Fitting an antibody Fv to a Hint domain surface

The site on this Hedgehog/Intein (Hint) domain-containing protein from Pseudooceanicola marinus posed a mixed chemical problem. A binder had to accommodate a polar loop rich in serine, threonine and aspartate, along with strands bearing both positively charged and hydrophobic side chains. All structures and binding outcomes described here were computed, and none was measured.

Target sequence: MHPEYAKSYPARNSSGARHAAVIPSDSTDLPVRPRALYVGTGGDLALRDAAGVVAIRRNVAAGTEIAFEAVRVMATGTTASDILAIW

Starting Fv: VH: QVQLQQSGPELVRPGVSVKISCKGSGYTFTTNLLHWVKQSHAKSLEWIGVFLPYNGSANYNQKFKGRATMTVDKSSSTAYMELARLTSEDSAIYYCARDDTDRRGSSGLAYWGQGTSVTVSS VL: DIVLTQSPASLAVSLGQRATISCRASESLLLFGENVLNWFQQKPGQPPKLLISAASNLESGVPARFIGSGSGTDFSLNIHPVEEDDTAMYFCQQDKKTPYTFGGGTKLEIK

A model of the two together, with the target as the first chain:
């Protein structure tokens, strides 16, 4: 087999990872602390961290996965959509 | 100690604008949403809108969109709400309010300004 | 818009007895298994004071005799035992979905 075929690595499927759709909310924390957020439709993403700080990630591209343990995805300031929490 | 201090009473004629201030102290002003709420003569409460002082992103109640404008001066930790084309139905007390950031889960508006009375008189 | 209907509009209760205030929402207030419904107390000349968040979570410094309950569309605030200081207006409020809305209020008097 050609050396590039030797790169058919046994990929370890991480099928145990969980995810759920995010409904942005100004009042309610995510039901779990995610390890990451997936953004299906690009835009701005307003996130609250564990210290209560809200900041905006501008112009997040569609298909982006953000490794961040967000406490809340804010409705105000978020224009991105089709968001999944991954944990 | 979190405190929201609002500007004083306004007596105005119909058709003009009013601009109400809300100065925050005792916390980092840009880290929390700030809400504006109207309380009319009938004691009813109406939400005007919410904004994020970090960058001025806002959601308005459609009833007030086009007449209400929420702004911020981050350097003075002061938010503003301007209401245009006033009528007698706009005579009310206007509040600014902030959420409680010390609590995980669902949270409500724990901190309120003292209110600003606006009287529209022909 | 989510309409919150409070009842009764006013209520007179003897000192030491139970006051019950109802709030009904025009649609479910559940979000992620939590009820996004708050209760406020307002005394004359003062801003509203948050008593209860998430239907049943007592705010810091609020006496335990204030009890919020209910789920989905039907909620209540119970005050037992009622004290003189409880004379006020009481409002429910939802902040699940914009525009955020308040109930019409309930006036509680101690007789």
């Amino acid at each position: 087999m050609h050396p590039e075929y030797a790169k058919s690595y046994p990929a370890r499927n991480s099928s145990g990872a969980r995810h759920a759709a995010v409904i942005p909310s100004d009042s309610t924390d995510l039901p779990v602390r995610p390890r990451a957020l997936y953004v299906g439709t690009g835009g701005d993403l307003a996130l609250r961290d564990a210290a209560g700080v809200v900041a905006i990630r501008r112009n997040v591209a569609a298909g982006t996965e953000i490794a961040f343990e967000a406490v809340r995805v804010m409705a105000t300031g978020t224009t991105a959509s089709d968001i999944l929490a991954i944990w | 100690q979190v405190q929201l201090q609002q500007s004083g009473p306004e007596l105005v004629r119909p058709g003009v604008s009013v601009k109400i201030s809300c100065k925050g102290s005792g916390y980092t002003f840009t880290t929390n949403l700030l809400h504006w709420v109207k309380q009319s003569h009938a004691k009813s409460l109406e939400w005007i809108g919410v904004f994020l002082p970090y960058n001025g992103s806002a959601n308005y109640n459609q009833k007030f969109k086009g007449r209400a404008t929420m702004t911020v001066d981050k350097s003075s930790s002061t938010a503003y709400m301007e209401l245009a084309r006033l009528t007698s139905e706009d005579s009310a007390i206007y509040y600014c309010a902030r959420d409680d950031t010390d609590r995980r889960g669902s949270s409500g508006l724990a901190y309120w300004g003292q209110g600003t009375s606006v009287t529209v008189s022909s | 818009d989510i309409v919150l209907t409070q009842s009764p509009a006013s209520l007179a209760v003897s000192l030491g007895q139970r006051a019950t205030i109802s709030c009904r929402a025009s649609e479910s207030l559940l979000l992620f298994g939590e009820n996004v419904l708050n209760w406020f107390q307002q005394k004359p000349g003062q801003p509203p004071k948050l008593l209860i968040s998430a239907a049943s979570n007592l705010e810091s410094g609020v006496p335990a005799r204030f009890i919020g309950s209910g789920s989905g569309t039907d909620f209540s605030l119970n005050i037992h035992p009622v004290e003189e200081d409880d004379t006020a207006m009481y409002f429910c409020q939802q902040d699940k979905k914009t525009p955020y809305t308040f109930g019409g209020g309930t006036k509680l008097e101690i007789k």

Binder residues are marked HC (heavy chain) or LC (light chain), and unmarked residues belong to the target. Numbering is sequential along each chain and follows no antibody scheme.

In the starting model, the second HC binding loop lay against V54, A55 and I56, while the third reached R48, R72, S27 and D29. The LC met the target loop running from I23 to P31. Each round was compared with the parent, meaning the best design up to that point.

1. HC S107→D + LC E34→Y. The serine had a backbone hydrogen bond with S27 and also bonded to R72, while the glutamate only grazed T28. The variant ranked far higher and became the parent. HC D107 kept the backbone bond and formed salt bridges with R48 and R72, and LC Y34 settled against T28. Nearby, HC S106 gained a hydrogen bond to T28 and LC F32 reached L30. Pairing a carboxylate with the arginines probably helped, although the tyrosine could have shared the credit.

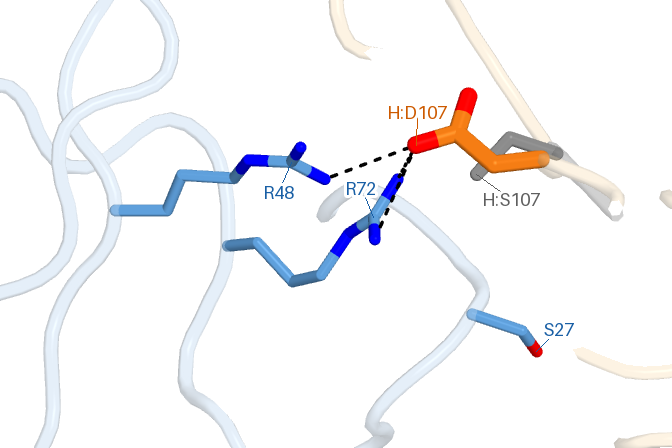
HC S107→D near S27, R48 and R72, with the old side chain in gray, the new one in orange and target residues in blue. In every panel, a dashed line is a polar contact in that particular model; the text follows the consensus of the predictions, so the two can differ.

2. HC Y54→F. The tyrosine rested on A55 and I56. The predicted effect was about neutral, so the parent was retained. Phenylalanine covered the same residues, suggesting that the hydroxyl contributed little.

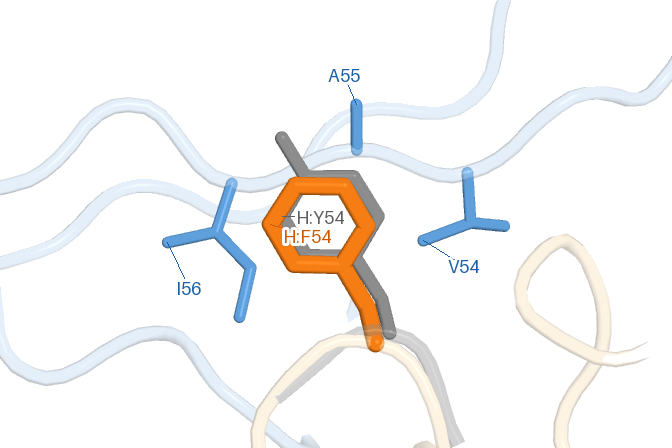
HC Y54→F beside target V54, A55 and I56.

3. HC Y54→W. The same tyrosine over A55 and I56 was exchanged for a larger aromatic. This was computed to be unfavorable. Tryptophan still touched A55 and I56, so the contacts did not explain the drop. Its bulkier ring system may have fitted the strand less comfortably than a single ring.

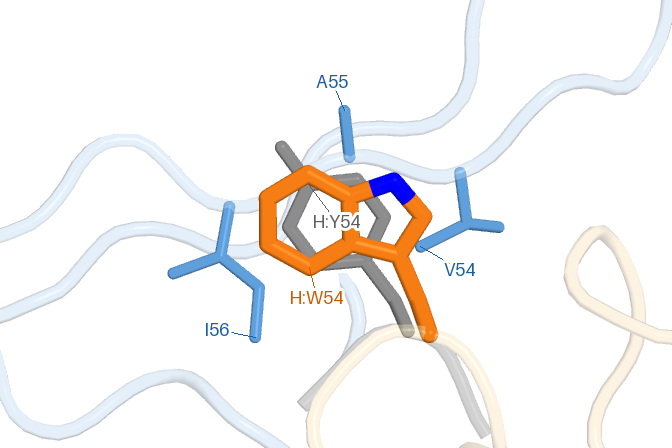
HC Y54→W beside target V54, A55 and I56.

4. LC V36→L + LC D95→K. The valine brushed S27 and T28, and the aspartate lay against S27 with a backbone hydrogen bond to it. The pair ranked lower than the parent. LC L36 made fuller contact with T28, and LC K95 preserved the S27 interactions. HC G105 and LC F32 also picked up T28, but HC S106 lost its bond there and LC L31 left I23. Added bulk may have disturbed the fit around the loop, though neither replacement was tested alone.

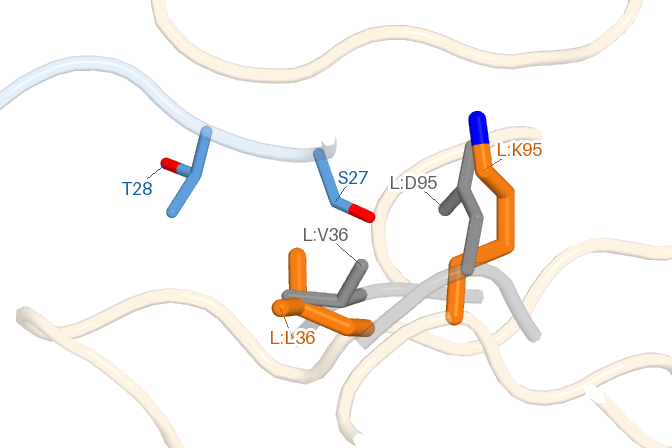
LC V36→L + LC D95→K with S27 and T28.

5. LC L31→W + LC D95→Q. The leucine sat on I23 and T28, and the aspartate on S27. By the model, this variant was less likely to bind. LC W31 kept the leucine's contacts and added S25, and LC Q95 held on to S27, but LC F32 lost L30. The large indole might have gained its extra reach at its neighbor's expense, although the glutamine could also have been responsible.

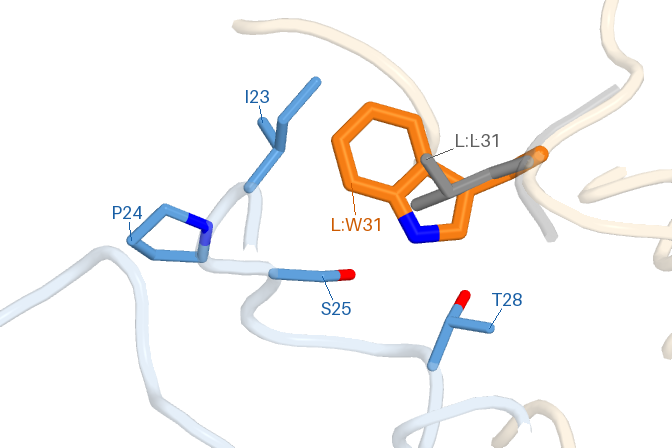
LC L31→W with I23, P24, S25 and T28.

6. HC L33→N + HC D99→W. The leucine nestled against D26, M74 and T76, and the aspartate formed a salt bridge with R48. The predicted effect was strongly negative. The variant could not be placed reliably on the target, leaving no new contacts to interpret. Losing nonpolar packing, losing a charge pair and introducing a bulky ring were all plausible causes.

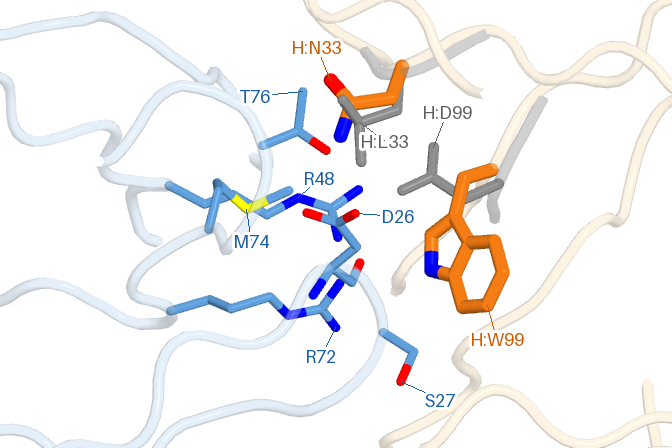
HC L33→N + HC D99→W laid onto the parent's pose, with D26, R48, R72, M74 and T76.

7. HC G105→R + LC Y100→M. The glycine bonded to D29 through its backbone, and the tyrosine hydrogen-bonded to D26. This design ranked far lower. HC R105 retained the backbone-to-backbone bond with D29 and LC D95 gained a bond to S27, but LC M100 made no consistent target contact. Methionine lacks the hydroxyl that suits D26, which offered one likely explanation. Arginine may also have strained a loop that relied on glycine's flexibility.

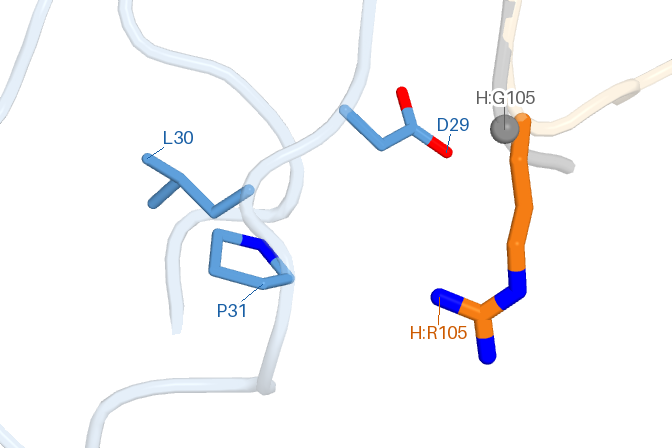
HC G105→R near D29, L30 and P31.

8. HC T30→N + HC V50→A. The threonine had no lasting contact with the target, and the valine skimmed D26 and T76. The ranking was essentially unchanged, and the parent stayed. HC N30 just reached V54, HC A50 remained in marginal contact, and HC L52 picked up T76. Both edited positions appeared peripheral enough to tolerate these changes.

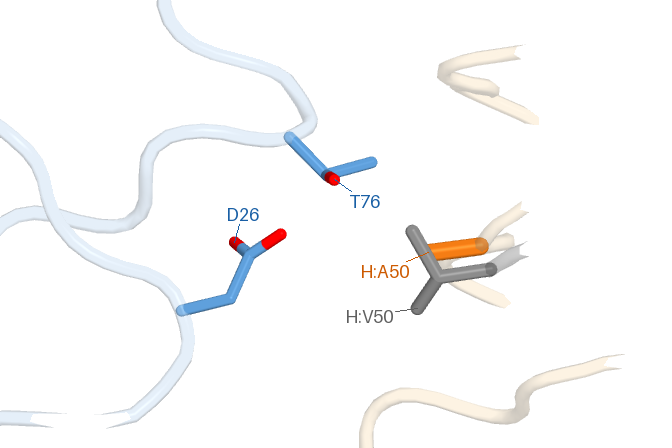
HC V50→A near D26 and T76.

9. LC F32→H. The phenylalanine lay across I23, L30 and P31. The replacement was computed to be favorable and was carried forward. Histidine hydrogen-bonded to T28 and to the backbone of I23 and D29, while resting on T28 and P31. A ring with polar nitrogens probably suited this loop because it could satisfy backbone groups that a phenyl ring could only cover. Elsewhere, HC G105 lost part of its bonding to D29, HC S106 lost its bond to T28, and HC R104 no longer sat near the like-charged R33.

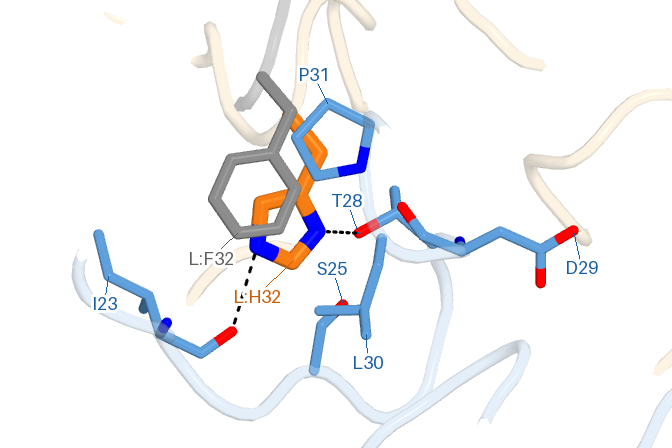
LC F32→H among I23, T28, D29, L30 and P31.

10. HC T101→V + LC D95→L. The threonine made only glancing contact with R48, and the aspartate still lay against S27. The predicted effect was positive, and both replacements entered the parent. HC V101 and LC L95 reproduced the earlier contacts, including the backbone bond to S27, so no new interaction accounted for the gain. Nonpolar side chains may have been cheaper to remove from water at these positions, but their separate contributions were unknown.

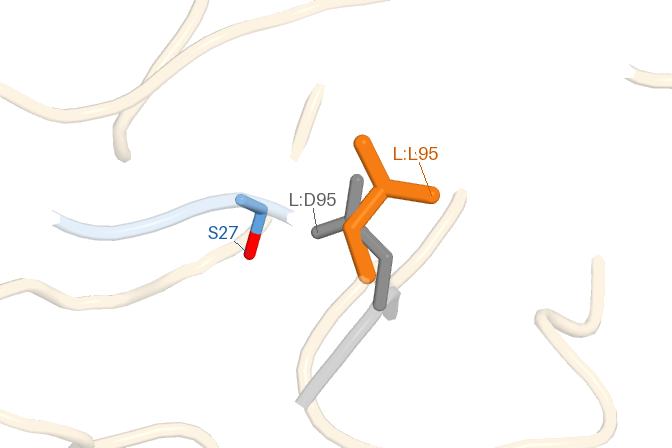
LC D95→L next to S27.

11. HC L33→E + LC Y34→M. The leucine contacted D26, M74 and T76, and the tyrosine leaned on T28. The model rated this variant far less likely to bind, and it yielded no trustworthy bound arrangement. In the parent's pose, glutamate would have brought a negative charge near D26, making repulsion a reasonable suspect. Removing the aromatic ring from T28 may have added to the cost.

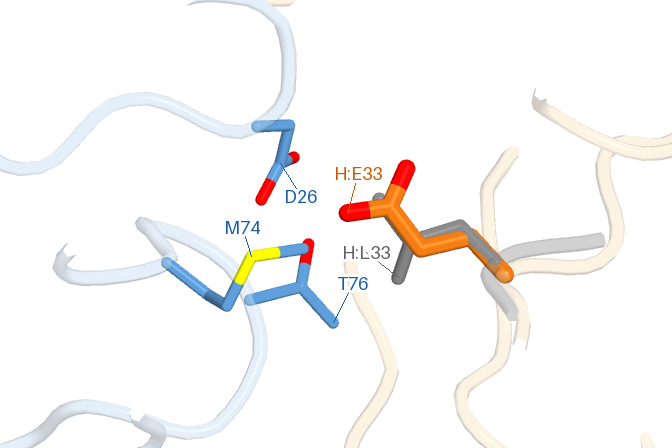
HC L33→E laid onto the parent's pose, with D26, M74 and T76.

12. HC N32→Q + HC S57→Q. The asparagine had no persistent target contact, while the serine lightly touched I56, T76 and G77. The combination was computed to be unfavorable. HC Q32 nevertheless bonded to R48 and the G52 backbone, and HC Q57 pressed against I56 and G77. HC T31 also gained contacts with V53 and V54, as did HC V50 with T76. These gains left the result unexplained, though immobilizing and desolvating long polar side chains may have cost more than it returned.

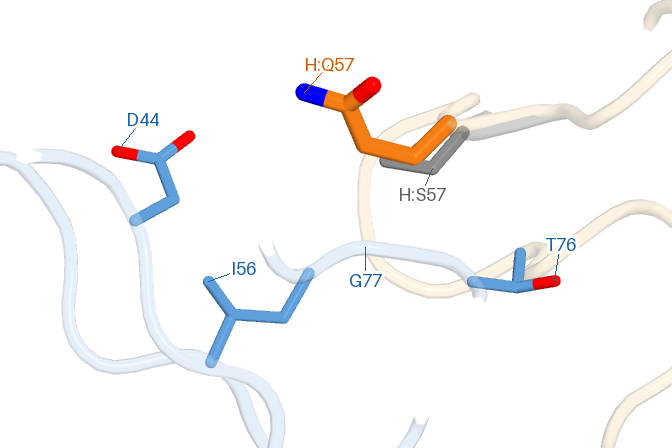
HC S57→Q with D44, I56, T76 and G77.

13. HC S106→K + HC D107→L. The serine grazed S27 and T28, while the aspartate bridged R48 and R72 and shared a backbone bond with S27. The variant ranked far lower. HC L107 merely rested on S27, without the salt bridges or backbone bond, and HC K106 brushed R72. HC V101 made closer contact with R48, but HC G105 lost its backbone bond with D29. Removing the acid while adding a positive charge near the arginines was the likely problem, consistent with round 1.

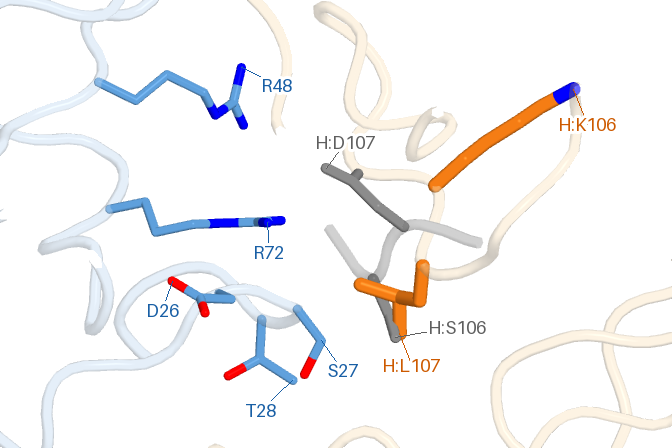
HC S106→K + HC D107→L with S27, T28, R48 and R72.

14. HC L33→Y + LC H32→Y. The leucine sat against D26, M74 and T76, and the histidine bonded to I23, T28 and D29. The predicted effect was negative. HC Y33 exchanged D26 for V54 and bonded to the T76 backbone, while HC Y54 came away from A55 and I56. LC Y32 lay along the loop and kept the I23 bond but lost those to T28 and D29. Despite some contacts gained elsewhere, either larger ring could have spoiled the fit.

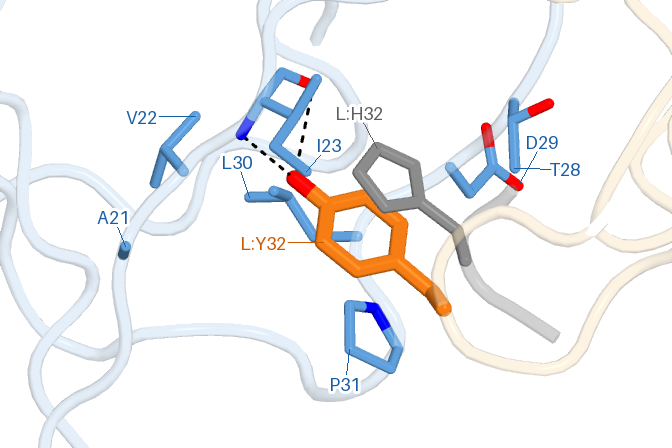
LC H32→Y with I23, T28, D29, L30 and P31.

15. LC H32→Y + LC Y100→I. The histidine held its bonds to I23, T28 and D29, and the tyrosine both touched and hydrogen-bonded to D26. This pair was less likely to bind, by the model. LC Y32 again bonded only to I23, and LC I100 had no stable target contact. New packing of HC S57 on T76 and LC L31 on T28 apparently did not make up for the missing polar interactions.

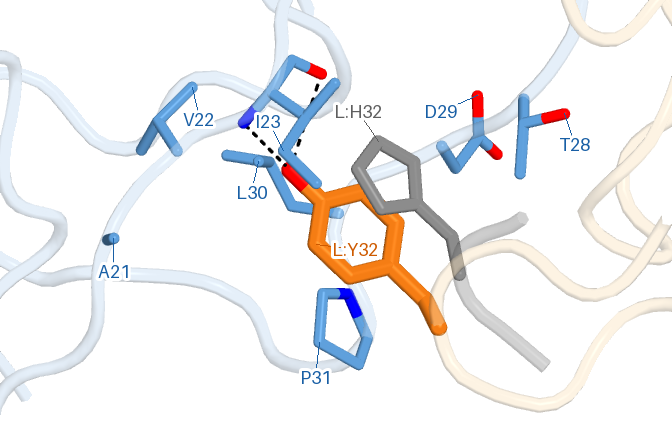
LC H32→Y shown against A21, V22, I23 and T28 through P31.

The best design was the one made in round 10, which ranked far higher than the start. It carried HC T101→V + HC S107→D + LC F32→H + LC E34→Y + LC D95→L.

Final Fv: VH: QVQLQQSGPELVRPGVSVKISCKGSGYTFTTNLLHWVKQSHAKSLEWIGVFLPYNGSANYNQKFKGRATMTVDKSSSTAYMELARLTSEDSAIYYCARDDVDRRGSDGLAYWGQGTSVTVSS VL: DIVLTQSPASLAVSLGQRATISCRASESLLLHGYNVLNWFQQKPGQPPKLLISAASNLESGVPARFIGSGSGTDFSLNIHPVEEDDTAMYFCQQLKKTPYTFGGGTKLEIK

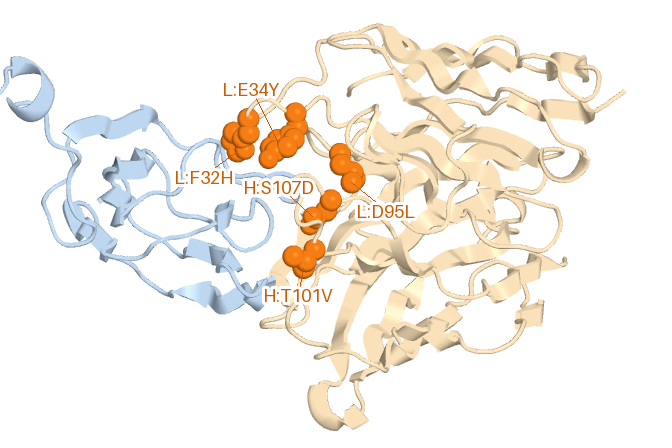
The whole final complex, with the target in pale blue, the binder in pale orange and side chains that differ from the start as orange spheres.

Against R48 and R72, the predictions favored an aspartate at HC 107, whose backbone joined that of HC G105 in holding the target loop. Along that loop they favored rings able to form hydrogen bonds: histidine at LC 32, the only gain traced to a single replacement, and tyrosine at LC 100 facing D26. LC L31, LC Y34, LC V36 and LC L95 supplied the surrounding packing. On the more hydrophobic part of the site, the preferred design had leucine at HC 33 against M74 and T76, HC L52 on V54 and I56, and a single aromatic ring at HC 54, with HC N59 bonding to T76.

The predictions argued against tryptophan at HC 54. With less certainty, because the replacements came in pairs, they also disfavored polar, acidic or larger residues at HC 33, losing negative charge near the arginines, tyrosine at LC 32, and removing the hydrogen bond donor at LC 100. Matching each patch's chemistry was a better guide to predicted binding than adding contacts.